Q: An arginine stands out on one helix of this site, met by acidic side chains from a 90-residue minibinder. The target is a DNA-binding transcriptional regulator of the MarR family.

Target sequence: MTTEPGTTLDRLLCFALHSASRAFTNLYRPFLDEIGLTYPQYLVMLVLWERESLTVKELGALLRLDSGTLSPLLKRLEARGVLTRARSETDERSVRVAITDDGRALGRHASDIPQRMVAATGMELGDVEELRSTLENLTTTLNDAARRVTENQETPS

Starting binder, the first reference: SEESEESEEESELRERLKRRIAALADAIKDKGISKASKELKEFVDALLEFVEGEEDKEEVRRLYEEFKSSPEERERTIDRLFSIFLFQLF

Backbone model:
Amino acid sequence: MTTEPGTTLDRLLCFALHSASRAFTNLYRPFLDEIGLTYPQYLVMLVLWERESLTVKELGALLRLDSGTLSPLLKRLEARGVLTRARSETDERSVRVAITDDGRALGRHASDIPQRMVAATGMELGDVEELRSTLENLTTTLNDAARRVTENQETPS
Amino acid sequence: SEESEESEEESELRERLKRRIAALADAIKDKGISKASKELKEFVDALLEFVEGEEDKEEVRRLYEEFKSSPEERERTIDRLFSIFLFQLF
């Protein structure tokens, strides 16, 4: 009786990626709890700490979230006082999100989270960068493959 | 695209959840978290249908009980419930 390679979830790449993603997000939780943010809220604030202000459309593109999903998230953060939303003076159809003084202050409290995350993993910075690069290359490869599969389905003959 | 690989039933659940999360956020803003219990229940029920893992279902149920039993934690509890749905979209 030979072994049956690749028959368990633990051997599948897709399951490894899924498991790592969930584990990474779970590691963020105790650090984010200290500043009162959930992970999706943190991602919004990361963009605002860098850019101070942008449209909801631009924010959605960066986060890969549509407006229906993003709007409730922004309402919660606005209610907390860390950002505001207002119609743009230069384009009345667009809504602009802007960080507040309280939002900037939160960023100063959050500034060490990336370093603390890496430290908590026990990984060396070089290893972290190598992993990030590998995952970025994988993402590109998978996107290209998906495009080719879709194109083959559209040109049967 | 990835939407074309999703079942029609799963897509309907996702859209329902988007409506429920929006309604809950609006209710909290308009009348306060203590008066939004109906919208919360509707969101929680839809979320339990949507999430597939028993661990996620148990966390949703735990958070809902926390909401009922710990008034001082309600804002955090709501945000964590939103996070469970939103995480599926990242």
């Amino acid at each position: 009786m030979t072994t049956e390679p690749g028959t368990t979830l633990d051997r599948l790449l897709c399951f490894a990626l899924h498991s790592a993603s969930r584990a990474f997000t779970n590691l963020y939780r105790p650090f984010l709890d200290e500043i009162g943010l959930t992970y999706p809220q943190y991602l919004v604030m990361l963009v605002l700490w860098e850019r101070e202000s942008l449209t909801v459309k631009e924010l959605g593109a960066l986060l890969r979230l549509d407006s229906g999903t993003l709007s409730p998230l922004l309402k919660r953060l606005e209610a907390r006082g860390v950002l505001t939303r207002a119609r743009s003076e230069t384009d009345e159809r667009s809504v602009r999100v802007a960080i507040t003084d309280d939002g900037r202050a939160l960023g100063r409290h959050a500034s060490d989270i990336p370093q603390r995350m890496v430290a908590a993993t026990g990984m060396e910075l070089g290893d972290v960068e190598e992993l990030r690069s590998t995952l970025e290359n994988l993402t590109t490869t998978l996107n290209d493959a998906a495009r080719r599969v879709t194109e083959n389905q559209e040109t049967p003959s | 695209s990835e939407e074309s690989e999703e079942s029609e039933e799963e897509s309907e659940l996702r859209e329902r959840l988007k409506r429920r999360i929006a309604a809950l956020a609006d209710a909290i803003k308009d009348k306060g978290i203590s008066k939004a219990s109906k919208e919360l229940k509707e969101f929680v029920d839809a979320l339990l249908e949507f999430v597939e893992g028993e661990e996620d279902k148990e966390e949703v149920r735990r958070l809902y009980e926390e909401f009922k039993s710990s008034p001082e934690e309600r804002e955090r509890t709501i945000d964590r419930l939103f996070s469970i749905f939103l995480f599926q979209l990242f």

How do the two fit together?

A: Every structure and every verdict on binding here comes from computation, not from experiment. That arginine is the target's R76, which forms salt bridges with E75 and D79 on binder helix 4. Further along, the binder's L86, F87 and F90 cover a largely nonpolar surface that includes the target's T25, P40, L43, L65 and L73. Binder helix 1 lies across target P72, with salt bridges to target D66 and K75 on either side.

Q: What does E3G+K29I do?

A: Predicted affinity is much higher, and this mutant becomes the reference. Binder position 3, in a loop, makes no lasting contact before or after. K29 on helix 1 has none either, but I29 rests against target K75. The isoleucine plausibly suits the hydrocarbon stem of that lysine, although the edits arrive together and neither can take the credit alone.

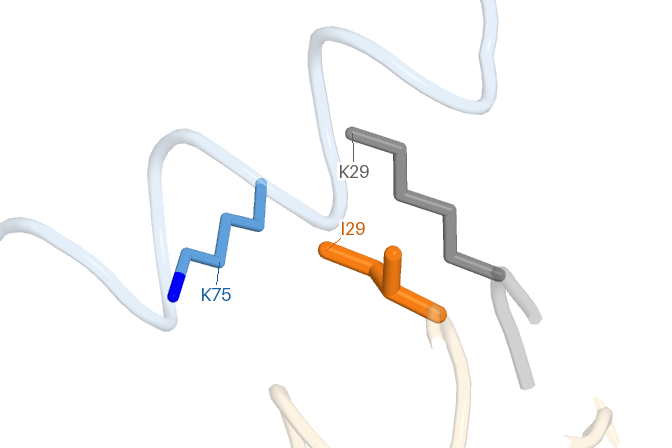
K29I beside target K75, with the old side chain in gray, the new one in orange and the target residue in blue. These views use one predicted model apiece and draw its polar contacts as dashes; the text follows the consensus of the predictions, so the two can differ.

Q: And I78F, on helix 4?

A: It gives far lower predicted affinity, so the reference stands. Binder I78 only grazes target R76, and with phenylalanine the binder has no reliable placement on the target. The ring may be too bulky for the space, but there are no dependable new contacts to confirm that.

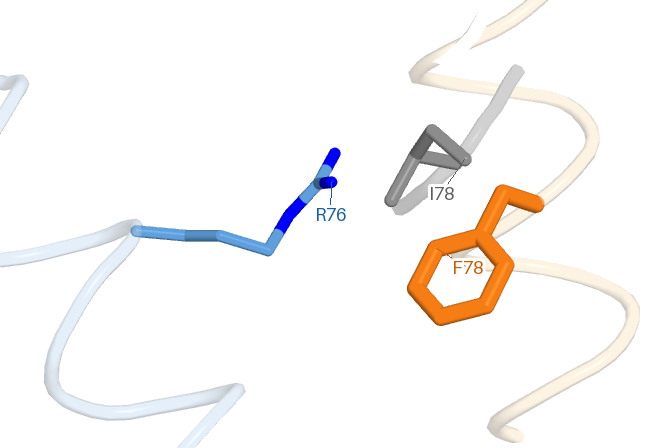
I78F shown with target R76.

Q: How does L86K fare on the same helix?

A: Predicted affinity drops steeply, and leucine stays. Binder L86 nestles against the target's P40 and L73, whereas the mutant yields no trustworthy complex. Both partners are nonpolar, so the likely cost is burying a charge where nothing compensates for the water it loses.

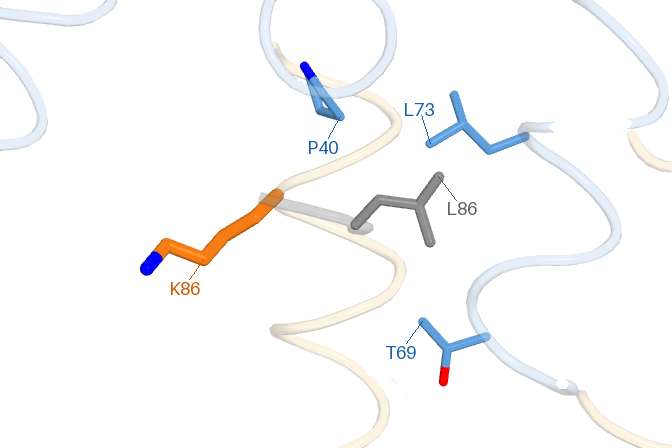
L86K among target P40, T69 and L73.

Q: What about F82H+L89Q, both on helix 4?

A: This mutant is set aside, with much lower predicted affinity. In the reference, binder F82 lies against target P72 and R76, and binder L89 against target T69. The mutant's position is uncertain. Both edits trade a hydrophobic side chain for a more polar one, which probably weakens the packing, but their shares cannot be separated.

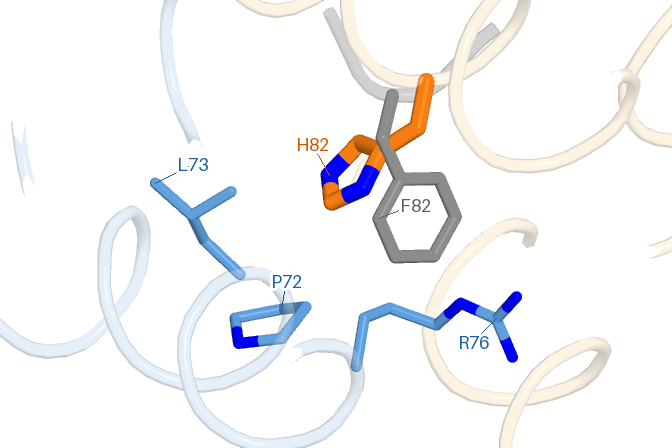
F82H with target P72, L73 and R76.

Q: What comes of D26E+D79Q?

A: Predicted affinity is far lower, and neither edit is kept. Binder D26 on helix 1 pairs with target K75, while D79 on helix 4 hydrogen bonds to target Q41 and pairs with R76. No convincing arrangement emerges for the mutant. Glutamine can still hydrogen bond but lacks the charge for a salt bridge, which may matter, as may the extra length of glutamate.

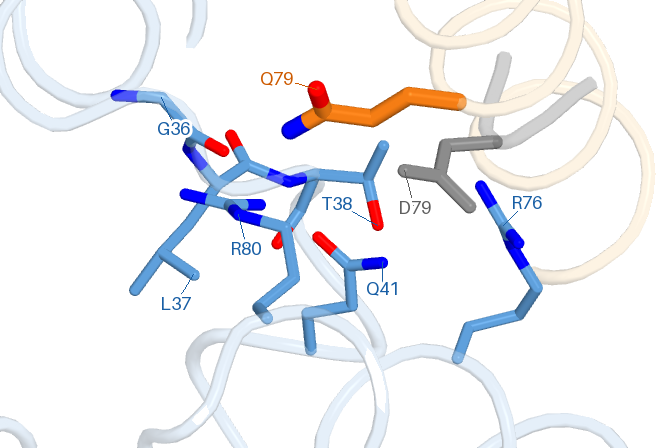
D79Q laid onto the reference pose, near target residues including T38, Q41 and R76.

Q: How does E75A+F90L compare with the reference?

A: It falls far below in predicted affinity and is dropped. Binder E75, on helix 4, holds target R76 through a salt bridge and a backbone hydrogen bond. F90, at the binder's tail, sits against target P40, L43 and L65. The mutant cannot be placed with confidence. Alanine removes a charge and leucine offers less nonpolar surface, so either could be responsible.

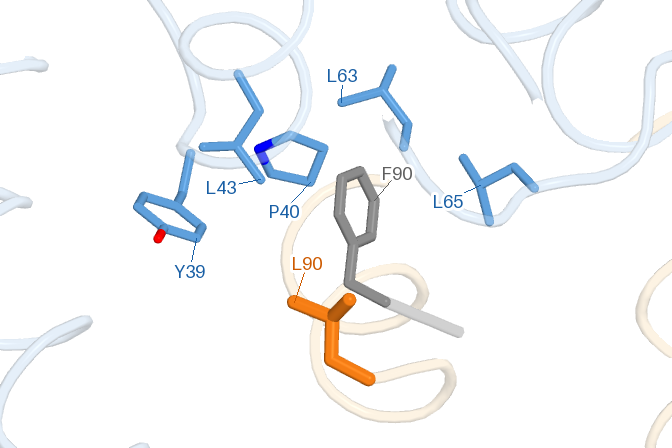
F90L overlaid on the reference pose, with target Y39, P40, L43, L63 and L65.

Q: And D79V by itself?

A: Much lower predicted affinity results, so aspartate remains. Valine can supply neither the hydrogen bond to target Q41 nor the salt bridge to R76, and the modelled complex is unreliable. Since this edit stands alone, it suggests that the polar pairing at binder position 79 matters in its own right.

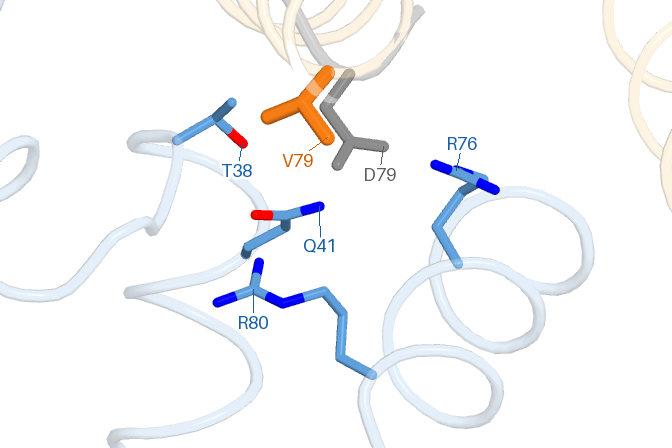
D79V placed on the reference pose, with the target's T38, Q41, R76 and R80.

Q: What happens with F87M, near the end of helix 4?

A: Predicted affinity is higher, making E3G+K29I+F87M the reference. Binder F87 touches target T25 and Y39, and M87 keeps both while also reaching P40. Methionine is still hydrophobic, and its flexible chain may follow this surface better than a rigid ring can.

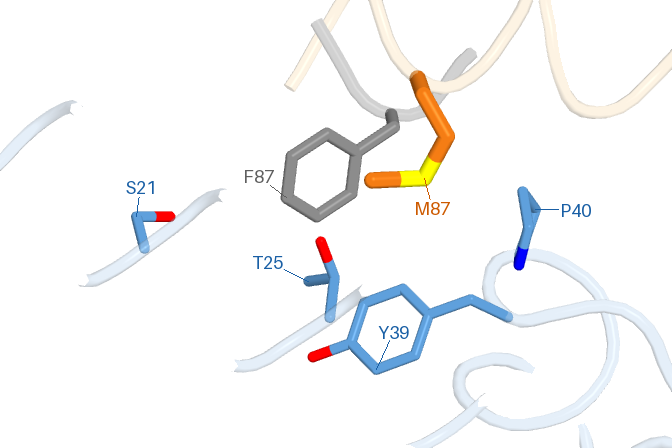
F87M with target S21, T25, Y39 and P40.

Q: Where does D26E+G53D land?

A: Its predicted affinity is lower, and the reference holds. Binder D26 pairs with target K75, but E26 has no stable partner here. In a binder loop, position 53 goes from no lasting contact to a salt bridge with target R22. Elsewhere, binder R80 loses its salt bridge to target D33. The new pairing apparently fails to offset what is lost.

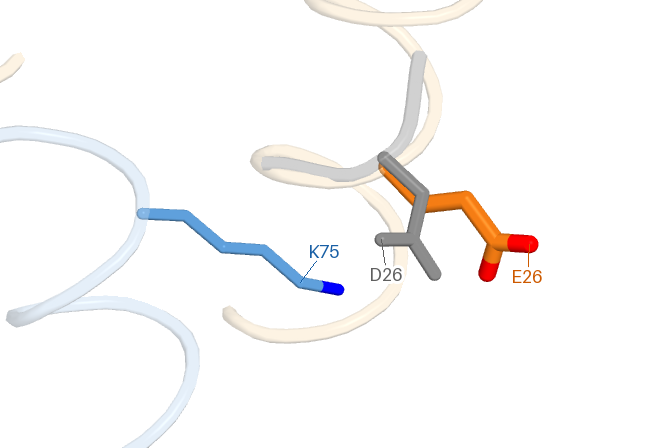
D26E next to target K75.

Q: Does F82Y change anything?

A: Predicted affinity is about the same, and F82 is retained. Either ring on helix 4 lies against target P72 and R76. Tyrosine preserves the broad aromatic face, and its hydroxyl seems to be tolerated without adding anything useful.

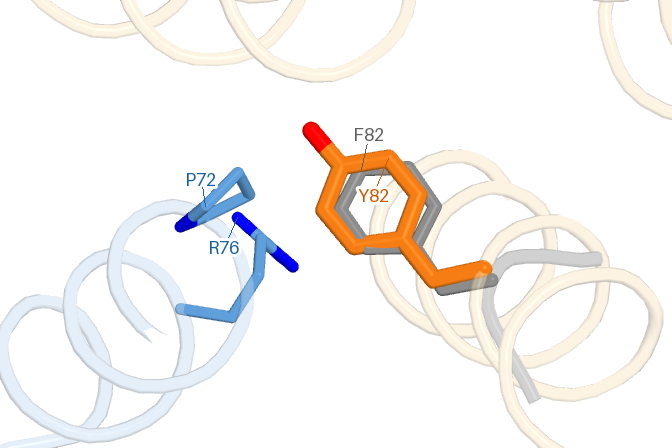
F82Y against target P72 and R76.

Q: What about L40T, on helix 2?

A: It leaves predicted affinity essentially level and is not carried forward. Neither side chain at binder position 40 steadily touches the target, which fits that result. A close approach of like charges, binder R80 and target R29, disappears without evident benefit.

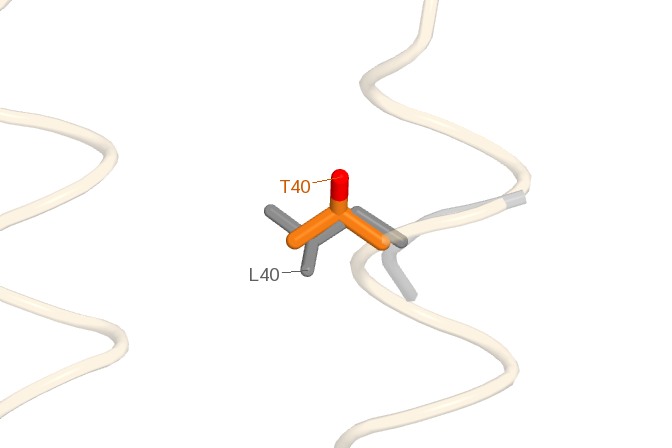
L40T on the binder, with no target residue close enough to draw.

Q: How does A25G+I78F turn out?

A: Predicted affinity is much lower, so both edits are discarded. On helix 1, binder A25 sits against target P72, a contact that glycine loses. Binder I78 packs against target R76 in the current reference, while F78 only brushes it. Binder F82 gains target L73, but D79 loses its hydrogen bond to target Q41. Glycine may loosen the helix, yet I78F is already damaging alone in the earlier reference, so the cost of A25G is unclear.

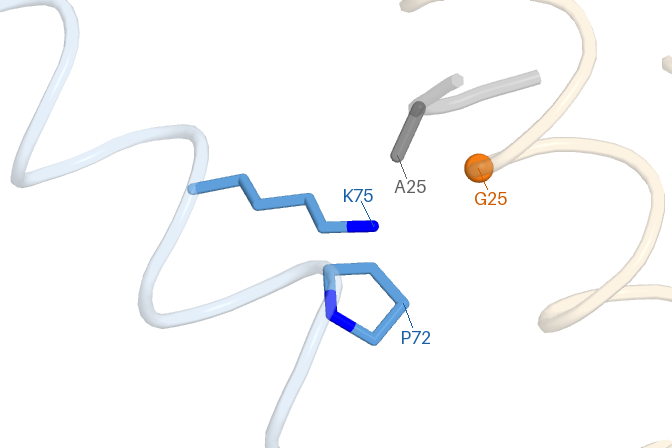
A25G with target P72 and K75.

Q: And G53D on its own?

A: There is no appreciable change in predicted affinity, and glycine stays. Binder D53 again forms a salt bridge with target R22, where G53 has no steady partner. A pairing from a loop may gain little over contact with water. This also points to D26E as the likelier liability in D26E+G53D.

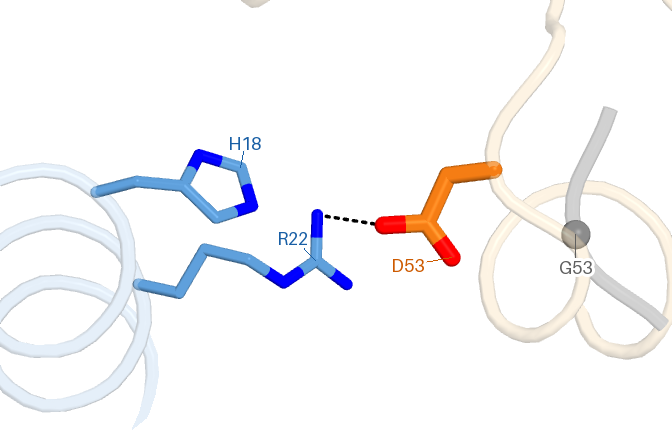
G53D near target H18 and R22.

Q: What does D26E+I78F give?

A: Far lower predicted affinity, leaving the reference as it is. This time binder E26 keeps the salt bridge to target K75 and packs against it, and F78 contacts target R76 as isoleucine does. The losses lie nearby: binder I21 leaves target P72, and binder F82 gives up target R76 while gaining L73. Every mutant containing I78F fares much worse, so the ring may be disturbing how its neighbours sit.

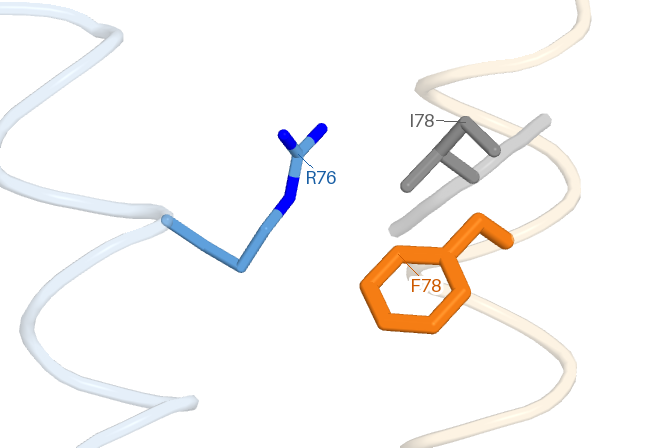
I78F alongside target R76.

Q: What is the result of I28L+R80M?

A: Predicted affinity holds roughly steady, and the pair is not adopted. On helix 1, binder I28 skims target R76 and L28 settles against it, while binder I78 loses that contact. On helix 4, binder R80 pairs with target D33 but sits near the positive R29, whereas M80 has neither interaction and just grazes target T38. Gains and losses may cancel, or each edit may matter little.

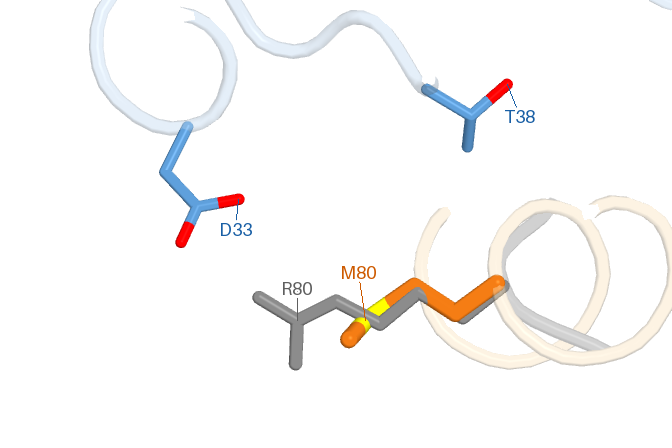
R80M with target D33 and T38.

Q: And Q88N, on helix 4?

A: Predicted affinity is lower, so glutamine is kept. Neither residue has a lasting contact with the target, and the only other difference is that binder R80 is no longer close to target R29. The contacts do not explain this loss.

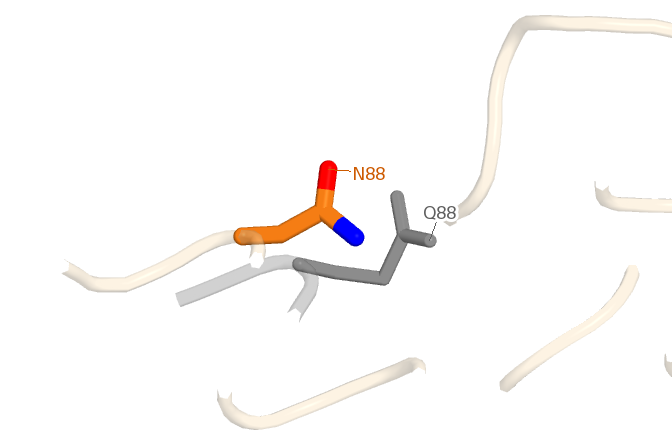
Q88N on the binder, with no target residue near enough to show.

Q: Which design is best overall?

A: It is E3G+K29I+F87M, with a confidently modelled interface and much higher predicted affinity than the start.

Final sequence: SEGSEESEEESELRERLKRRIAALADAIIDKGISKASKELKEFVDALLEFVEGEEDKEEVRRLYEEFKSSPEERERTIDRLFSIFLMQLF

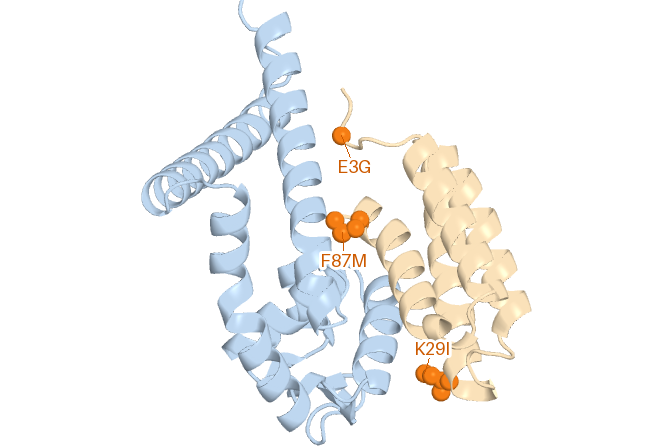
The whole final complex, with the target in pale blue, the binder in pale orange and the side chains that differ from the start as orange spheres.

Q: What does this target want from a binder?

A: The predictions favor a hydrophobic face on helix 4 with acidic residues beside it. Single edits make the clearest case for binder L86 against target P40 and L73, for binder D79 at target Q41 and R76, and for a flexible M87 over target T25, Y39 and P40. Binder position 82 accepts either phenylalanine or tyrosine against target P72 and R76.

Support for other positions comes from paired edits and is less certain. On helix 1, the predictions favor a nonpolar I29 and the short acid D26 at target K75, with A25 against target P72. They also favor keeping binder E75 at target R76, L89 at target T69, and the large F90 on the target's nonpolar patch.

They argue against a charge at binder position 86, losing the acid at 79, phenylalanine at 78 and, for unclear reasons, asparagine at 88. An added salt bridge from loop position 53 brings no predicted gain, so a new contact is best judged by how the whole interface responds.